Side-chain replacements in a minibinder against a transporter-associated domain

The target is a transporter-associated domain-containing protein from a marine sediment metagenome, possibly just one domain of it.

Target sequence: MRIEEANEELGLELPEGEYETVAGFVLDLLGDIPKPGQKLKYKDLKLVITEMRGVKIEKILLTKERHAASAG

Starting binder sequence: HEEVEVGGGQDDFQALLHLLGLLRRQALAKRPDARKARRFLRFIVRLGKKSRKMRRRAKRSFGKIARIARRSGNYRLARRILVFRRMLQ

Co-folded model of the target and the binder:
């Protein structure tokens, strides 16, 4: 999923950077290749890497902590 | 709970570009992490062998990143990058 799509469709505020996808954002945030189950936080967003295929991040579970106003 | 599972959105070429970016960060670092850099190098070579387009991109980028590493004082990393670059020839 592209960053622009995630922000538009999911009401997120993921930052722009030298990446175009949510996987690219995760790699930039972590600074390494994650393992399945890797957890990361960005502001009020929790990210869990739920599936890897080789070095590629296949699935990411996104959870908003404390149910920010956008959920209300 | 608001939980959404999304696809990562990478193909092999995007994965290559992201790994090259991570390697560049090590080349610019004051104290590169040798174990991280070696992992990135191994995976870049593996991806680079998948096609002529990716091989050319990895080779060119290795040259550029090695120069960055040298300018940043990371001489051992620069040498290691060039060793891995030869694996793509």
């Amino acid at each position: 999923m592209r960053i622009e799509e995630a922000n538009e469709e999911l009401g997120l505020e993921l930052p722009e950077g030298e990446y175009e996808t949510v996987a690219g954002f995760v790699l930039d945030l972590l600074g390494d290749i994650p393992k399945p189950g890797q957890k990361l936080k960005y502001k009020d967003l929790k990210l869990v890497i739920t599936e890897m295929r080789g070095v590629k991040i296949e699935k990411i579970l996104l959870t908003k902590e404390r149910h920010a106003a956008s959920a209300g | 709970h608001e939980e959404v599972e999304v696809g990562g959105g990478q193909d092999d070429f995007q994965a290559l570009l992201h790994l090259l970016g991570l390697l560049r960060r090590q080349a610019l670092a004051k104290r590169p992490d040798a174990r991280k850099a070696r992992r990135f190098l191994r995976f870049i070579v593996r991806l680079g062998k998948k096609s002529r387009k990716m091989r050319r991109r990895a080779k060119r980028s290795f040259g550029k990143i090695a120069r960055i590493a040298r300018r940043s004082g990371n001489y051992r990393l620069a040498r290691r990058i060039l060793v891995f670059r030869r694996m793509l020839q």

All structures and effects here are computed rather than measured, with each outcome coming from a comparison of predicted interfaces.

1. The starting design serves as the template, meaning the best design so far, against which each variant is compared. E2Y replaces a binder loop glutamate whose backbone hydrogen bonds with that of target K64. The variant ranks about the same and is not kept. Tyrosine preserves the backbone bond, rests against target L10 and K64, and hydrogen bonds to the target's L10 backbone, but these additions bring no evident benefit.

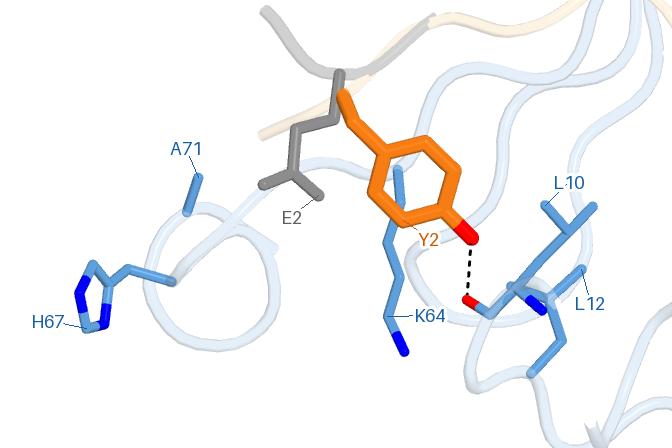
E2Y near target L10 and K64, with the old side chain in gray, the new one in orange and target residues in blue. Only one of the repeated predictions is pictured each time, with dashes for its possible hydrogen bonds; the text follows the consensus of the predictions, so the two can differ.

2. L22Y changes a leucine in the binder's first helix that sits against target G31 and D32. This variant ranks far worse, so leucine stays. The prediction cannot place it on the target with confidence, leaving no reliable contacts to read. Glycine allows a neighbor to come very close to its backbone, and a long, rigid phenol may not fit where leucine does.

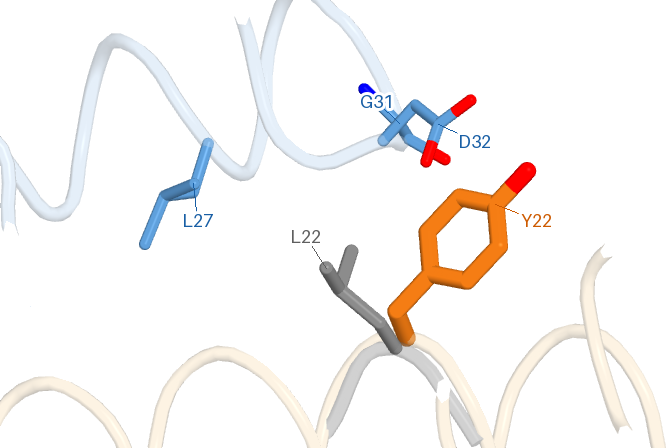
L22Y laid onto the template's pose, beside target L27, G31 and D32.

3. In the binder's second helix, F43E puts an acid in place of a ring that touches target I33 and V55. The ranking is essentially unchanged, and the template remains. Glutamate still reaches target V55 but loses I33. Giving up a hydrophobic contact at no apparent cost suggests that phenylalanine contributes only modestly here.

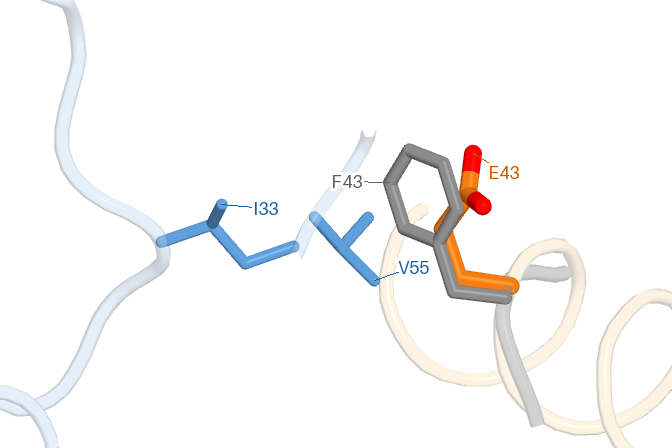
F43E with target I33 and V55.

4. H18N replaces a first-helix histidine that leans on target L27. The result is expected to be a stronger binder and becomes the template. Asparagine touches the same leucine, so the contacts do not explain the gain. A smaller, neutral polar group may simply be easier to accommodate here.

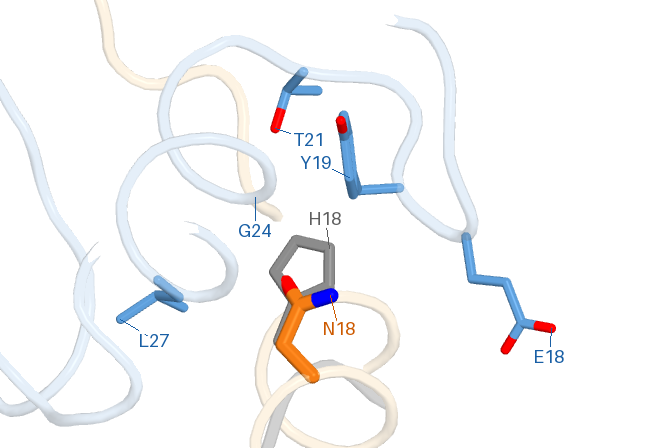
H18N among target E18, Y19, G24 and L27.

5. Q10N shortens a side chain in the loop between the binder's strand and first helix. The glutamine touches target A23 and K56 and hydrogen bonds to the backbone of target I57. The variant ranks better and is carried forward. Asparagine keeps the A23 contact and bonds to target T21 instead, while binder L19 gains target V55 and binder L22 gains target L27. The shorter amide seems to let the helix settle closer to these hydrophobic residues.

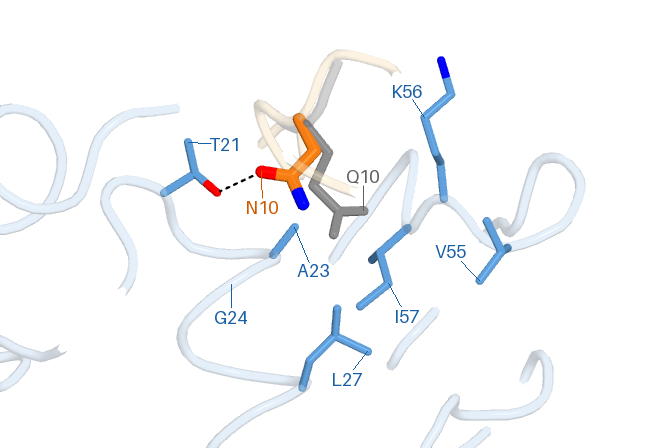
Q10N surrounded by target T21, A23, K56 and I57.

6. N10L swaps that asparagine, with its bond to target T21 and its contact with A23, for a nonpolar residue of similar size. A much weaker binder is expected, and N10 is retained. Leucine still touches target A23 but cannot make the hydrogen bond. The contacts of binder L19 with target V55 and binder L22 with target L27 also disappear, supporting the idea that the short amide helps position the helix.

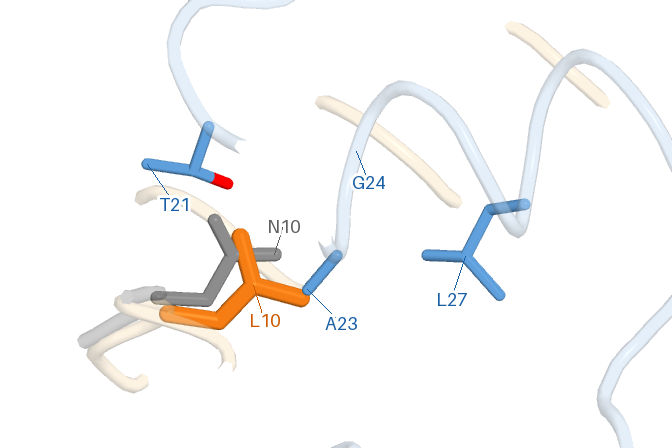
The binder's N10L replacement next to target T21 and A23.

7. R39E reverses the charge of a second-helix arginine that forms a salt bridge with target D32. The variant ranks level with the template and is set aside. Glutamate touches target I33 and brings its negative charge close to D32. Since even this pairing is tolerated, the original bridge probably adds little, as is common for ion pairs exposed to water.

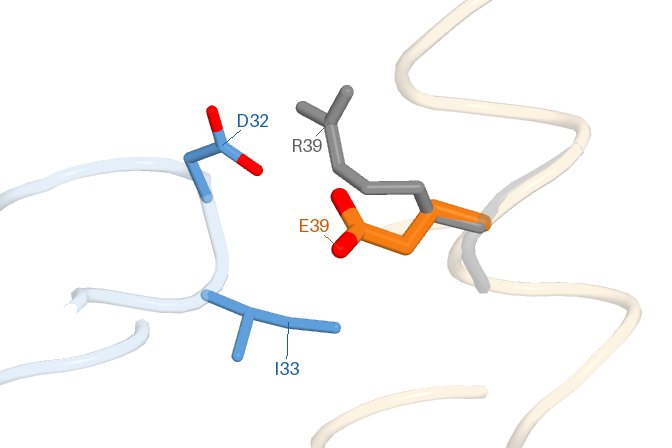
R39E beside target D32 and I33.

8. G9L and N18D are made together. The binder's loop glycine only grazes target M1, T21 and I57, while its N18 rests on target L27. The pair ranks far worse and is dropped. L9 now touches target M1 and D18 keeps L27, but binder E5 loses its hydrogen bond to target T50, and binder G8 and N10 lose their backbone bond and side-chain contact, respectively, with target A23. Leucine may distort a loop that needs glycine's flexibility, or aspartate may be repelled by the acidic target surface. The effects cannot be separated.

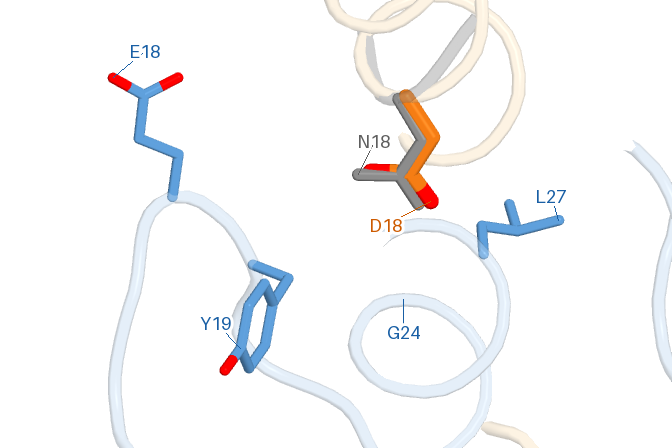
N18D, one of the paired replacements, with target E18, Y19, G24 and L27.

9. F40M replaces a second-helix phenylalanine lying against target D32 and I33. It ranks worse, so the ring stays. Methionine only brushes target G31, D32 and I33. Although it is also hydrophobic, its thin, flexible chain apparently cannot cover this stretch as a broad aromatic face does.

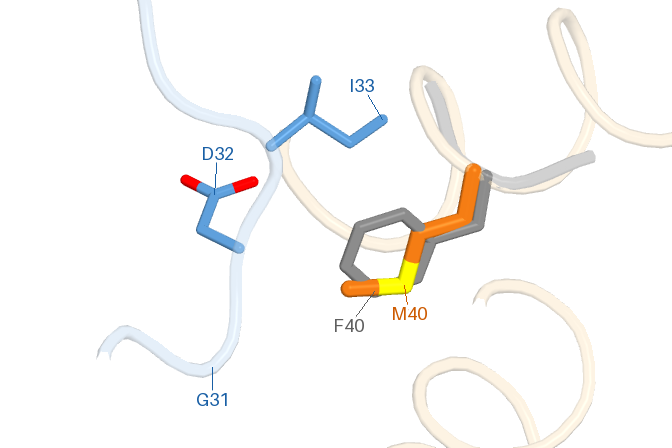
F40M near target G31, D32 and I33.

10. Q14N shortens a first-helix glutamine that has only glancing contact with target E20 and T21. No real change in binding strength is predicted, and the template stands. Asparagine stays just as peripheral, and binder E3 loses its contact with target L61 without apparent cost. The same shortening that helps at binder position 10 probably has too little to act on here.

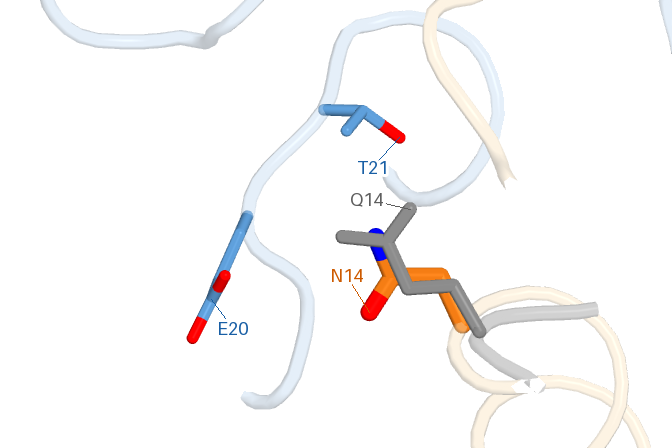
Q14N with target E20 and T21.

11. E3R and F43W change two separate parts of the binder. E3, on the strand, touches target L61 and T63, and F43 touches target I33 and V55. This combination is expected to be a stronger binder, and both replacements enter the template. Arginine keeps only the L61 contact, while tryptophan holds I33 and V55 and extends to target G54. The wider ring is a plausible source of the gain, but the charge reversal could also matter, and neither is tested alone.

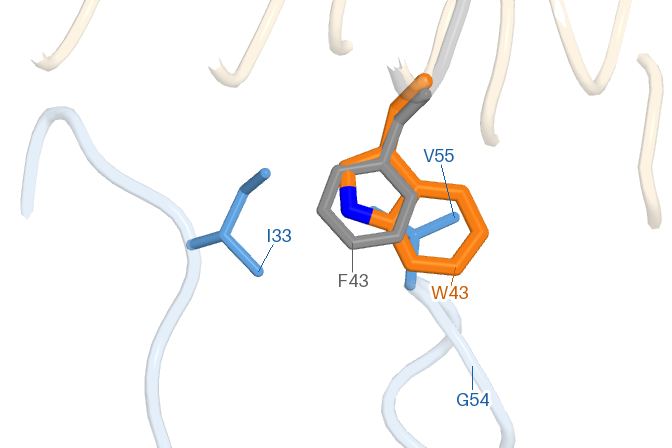
F43W against target I33, G54 and V55.

12. R3E restores the strand glutamate in place of the arginine on target L61, and L22F enlarges the leucine contacting target L27, G31 and D32. The variant ranks far worse, and neither replacement is kept. E3 touches target T63, and F22 has the same partners as leucine. Binder H1 gains target T63 and binder K36 forms a salt bridge with target D32, but binder L19 loses target V55 and binder W43 loses target I33. A ring that props the helices away would fit the tyrosine result in variant 2, though the reversion may share responsibility.

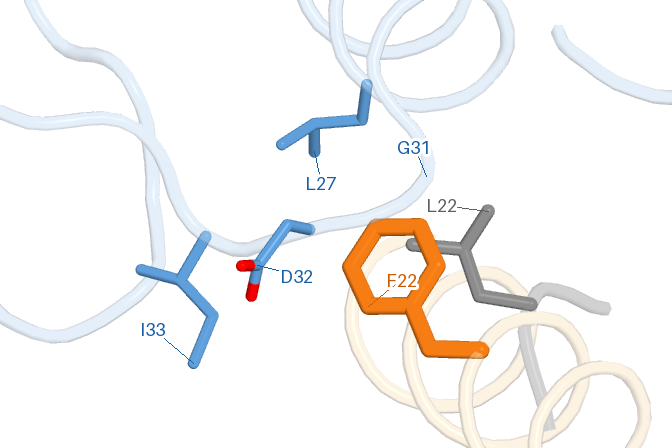
L22F among target L27, G31, D32 and I33.

13. K36F replaces a second-helix lysine that lies against target D32. The expected result is a much weaker binder, so lysine remains. Phenylalanine touches the same aspartate, and the contacts alone do not account for the drop. A flexible, positive side chain probably suits a carboxylate neighbor better than a rigid nonpolar ring, even without a direct salt bridge.

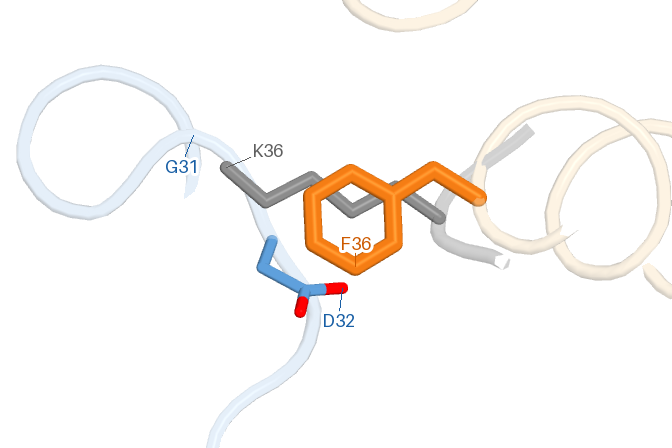
K36F next to target G31 and D32.

14. G7Y adds a side chain at the end of the binder's strand, where glycine makes a backbone hydrogen bond with target M1. It ranks about even with the template and is not adopted. The backbone bond survives, and the ring rests on target K59. There seems to be room for tyrosine, but little to gain from covering that lysine.

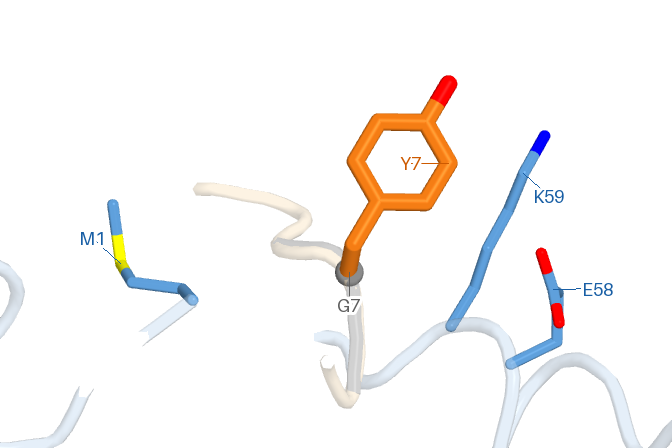
G7Y with target M1, E58 and K59.

15. N18V puts a branched hydrophobe in place of the binder asparagine on target L27. The variant ranks far worse and is discarded. Valine keeps the L27 contact, but binder A15 loses target K56 and binder L22 loses target D32. Branching near the backbone is awkward in a helix and may shift how this one lies. Having a leucine as its neighbor is evidently not enough reason to make a position hydrophobic.

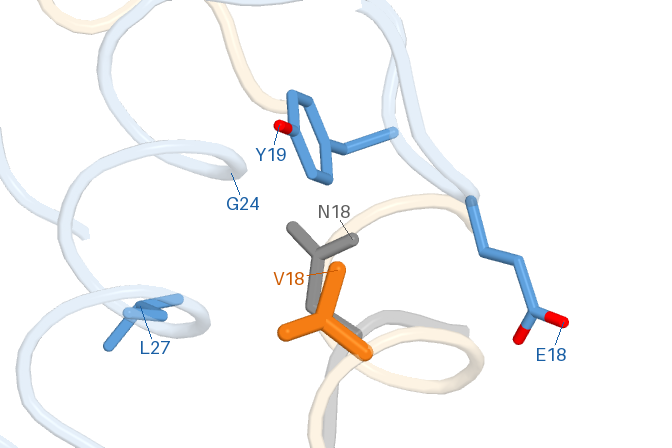
N18V near target E18, Y19, G24 and L27.

16. V6F is combined with F40M. The binder's strand valine touches target M1 and L62 and shares backbone hydrogen bonding with target I60, while F40 covers target D32 and I33. The pair ranks worse, leaving the template as it is. F6 keeps valine's interactions and adds side-chain contact with target L10, V22 and I60, while M40 again barely reaches the target. F40M alone also lowers the rank in variant 9, so it may explain this loss, and the extra packing at position 6 does not make up for it.

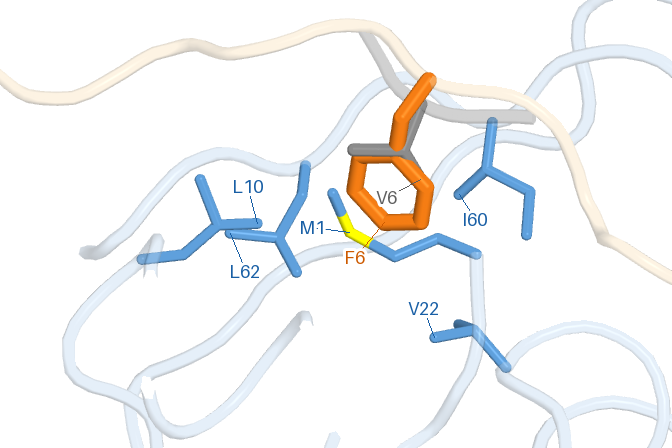
V6F surrounded by target M1, L10, V22, I60 and L62.

17. G7W and D11Q alter the binder glycine whose backbone bonds with target M1 and a loop aspartate that just skims target K56. Together they are expected to give a much weaker binder, and both are dropped. Like tyrosine before it, tryptophan keeps the backbone bond and touches target K59, while Q11 stays marginal. The contacts offer no explanation. The indole may exceed the room that tyrosine finds, or the aspartate may matter for its charge or for the loop's shape.

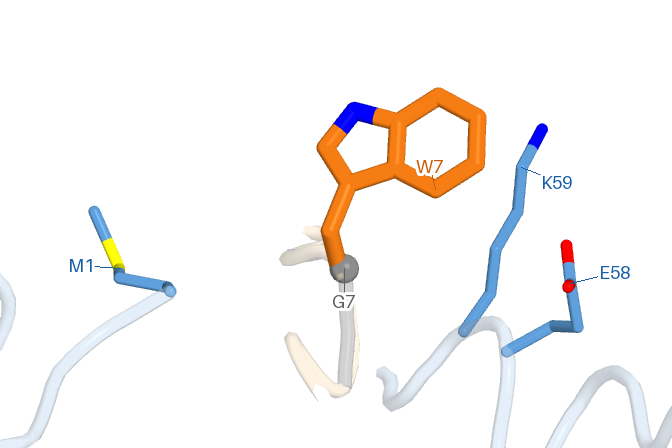
G7W beside target M1, E58 and K59.

18. R39L removes the binder arginine's salt bridge with target D32. The rank holds steady, and the template keeps arginine. Leucine touches target I33, and binder R35 takes over the bridge to D32. Together with variant 7, this suggests a forgiving position, perhaps because other basic residues on the helix can serve the same aspartate.

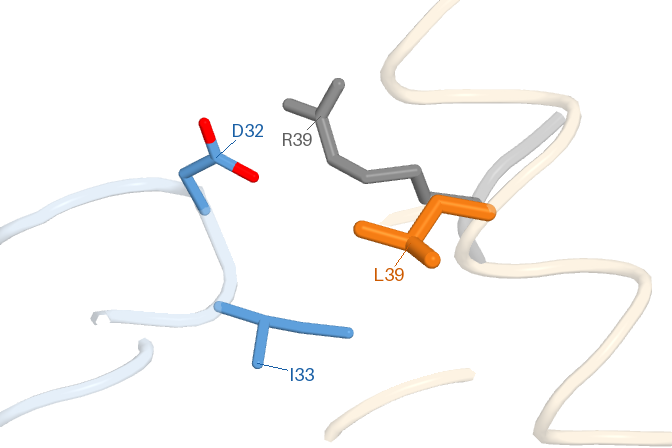
R39L with target D32 and I33.

19. R25Q replaces a first-helix arginine that both forms a salt bridge with target D28 and hydrogen bonds to its backbone. This variant ranks far worse and is not kept. Glutamine still hydrogen bonds to D28, but the charge pairing and the backbone bond are gone. Arginine's reach and charge seem to make it a specific anchor that a neutral amide cannot match.

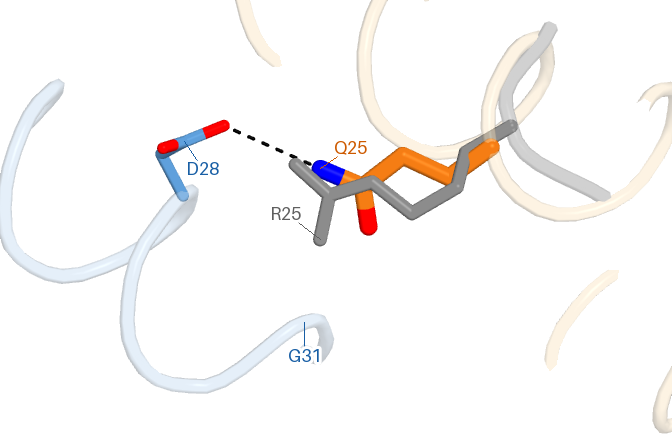
R25Q near target D28 and G31.

The best design overall is variant 11, which carries E3R, Q10N, H18N and F43W. It ranks far better than the starting design, and its interface is predicted with confidence.

Final binder sequence: HERVEVGGGNDDFQALLNLLGLLRRQALAKRPDARKARRFLRWIVRLGKKSRKMRRRAKRSFGKIARIARRSGNYRLARRILVFRRMLQ

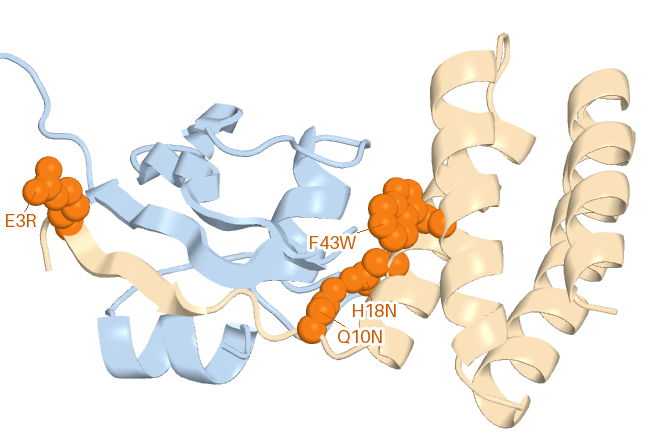
The final complex, with the target in pale blue, the binder in pale orange and the side chains that differ from the start as orange spheres.

For this target, the predictions favor a binder strand paired through its backbone with target I60, L62 and K64, with binder V4 and V6 supplying hydrophobic contact. Added aromatic rings along this strand bring no demonstrated gain. In the following loop, binder G8 bonds to target T21, A23 and E58, and position 10 does best with asparagine reaching target T21.

On the binder's first helix, the predictions favor a small neutral amide at 18, leucine at 22 and arginine at 25 for target D28, with L19 resting on target I33 and V55. On the second, they favor lysine at 36 beside target D32 and phenylalanine at 40 over D32 and I33. Tryptophan at 43, spanning target I33, G54 and V55, is supported only in combination with R3. Binder positions 2, 14 and 39 tolerate the replacements tried.

The predictions argue against rings at binder positions 22 and 36, leucine at 10, valine at 18, methionine at 40 and glutamine at 25, as well as the pairs G9L with N18D and G7W with D11Q.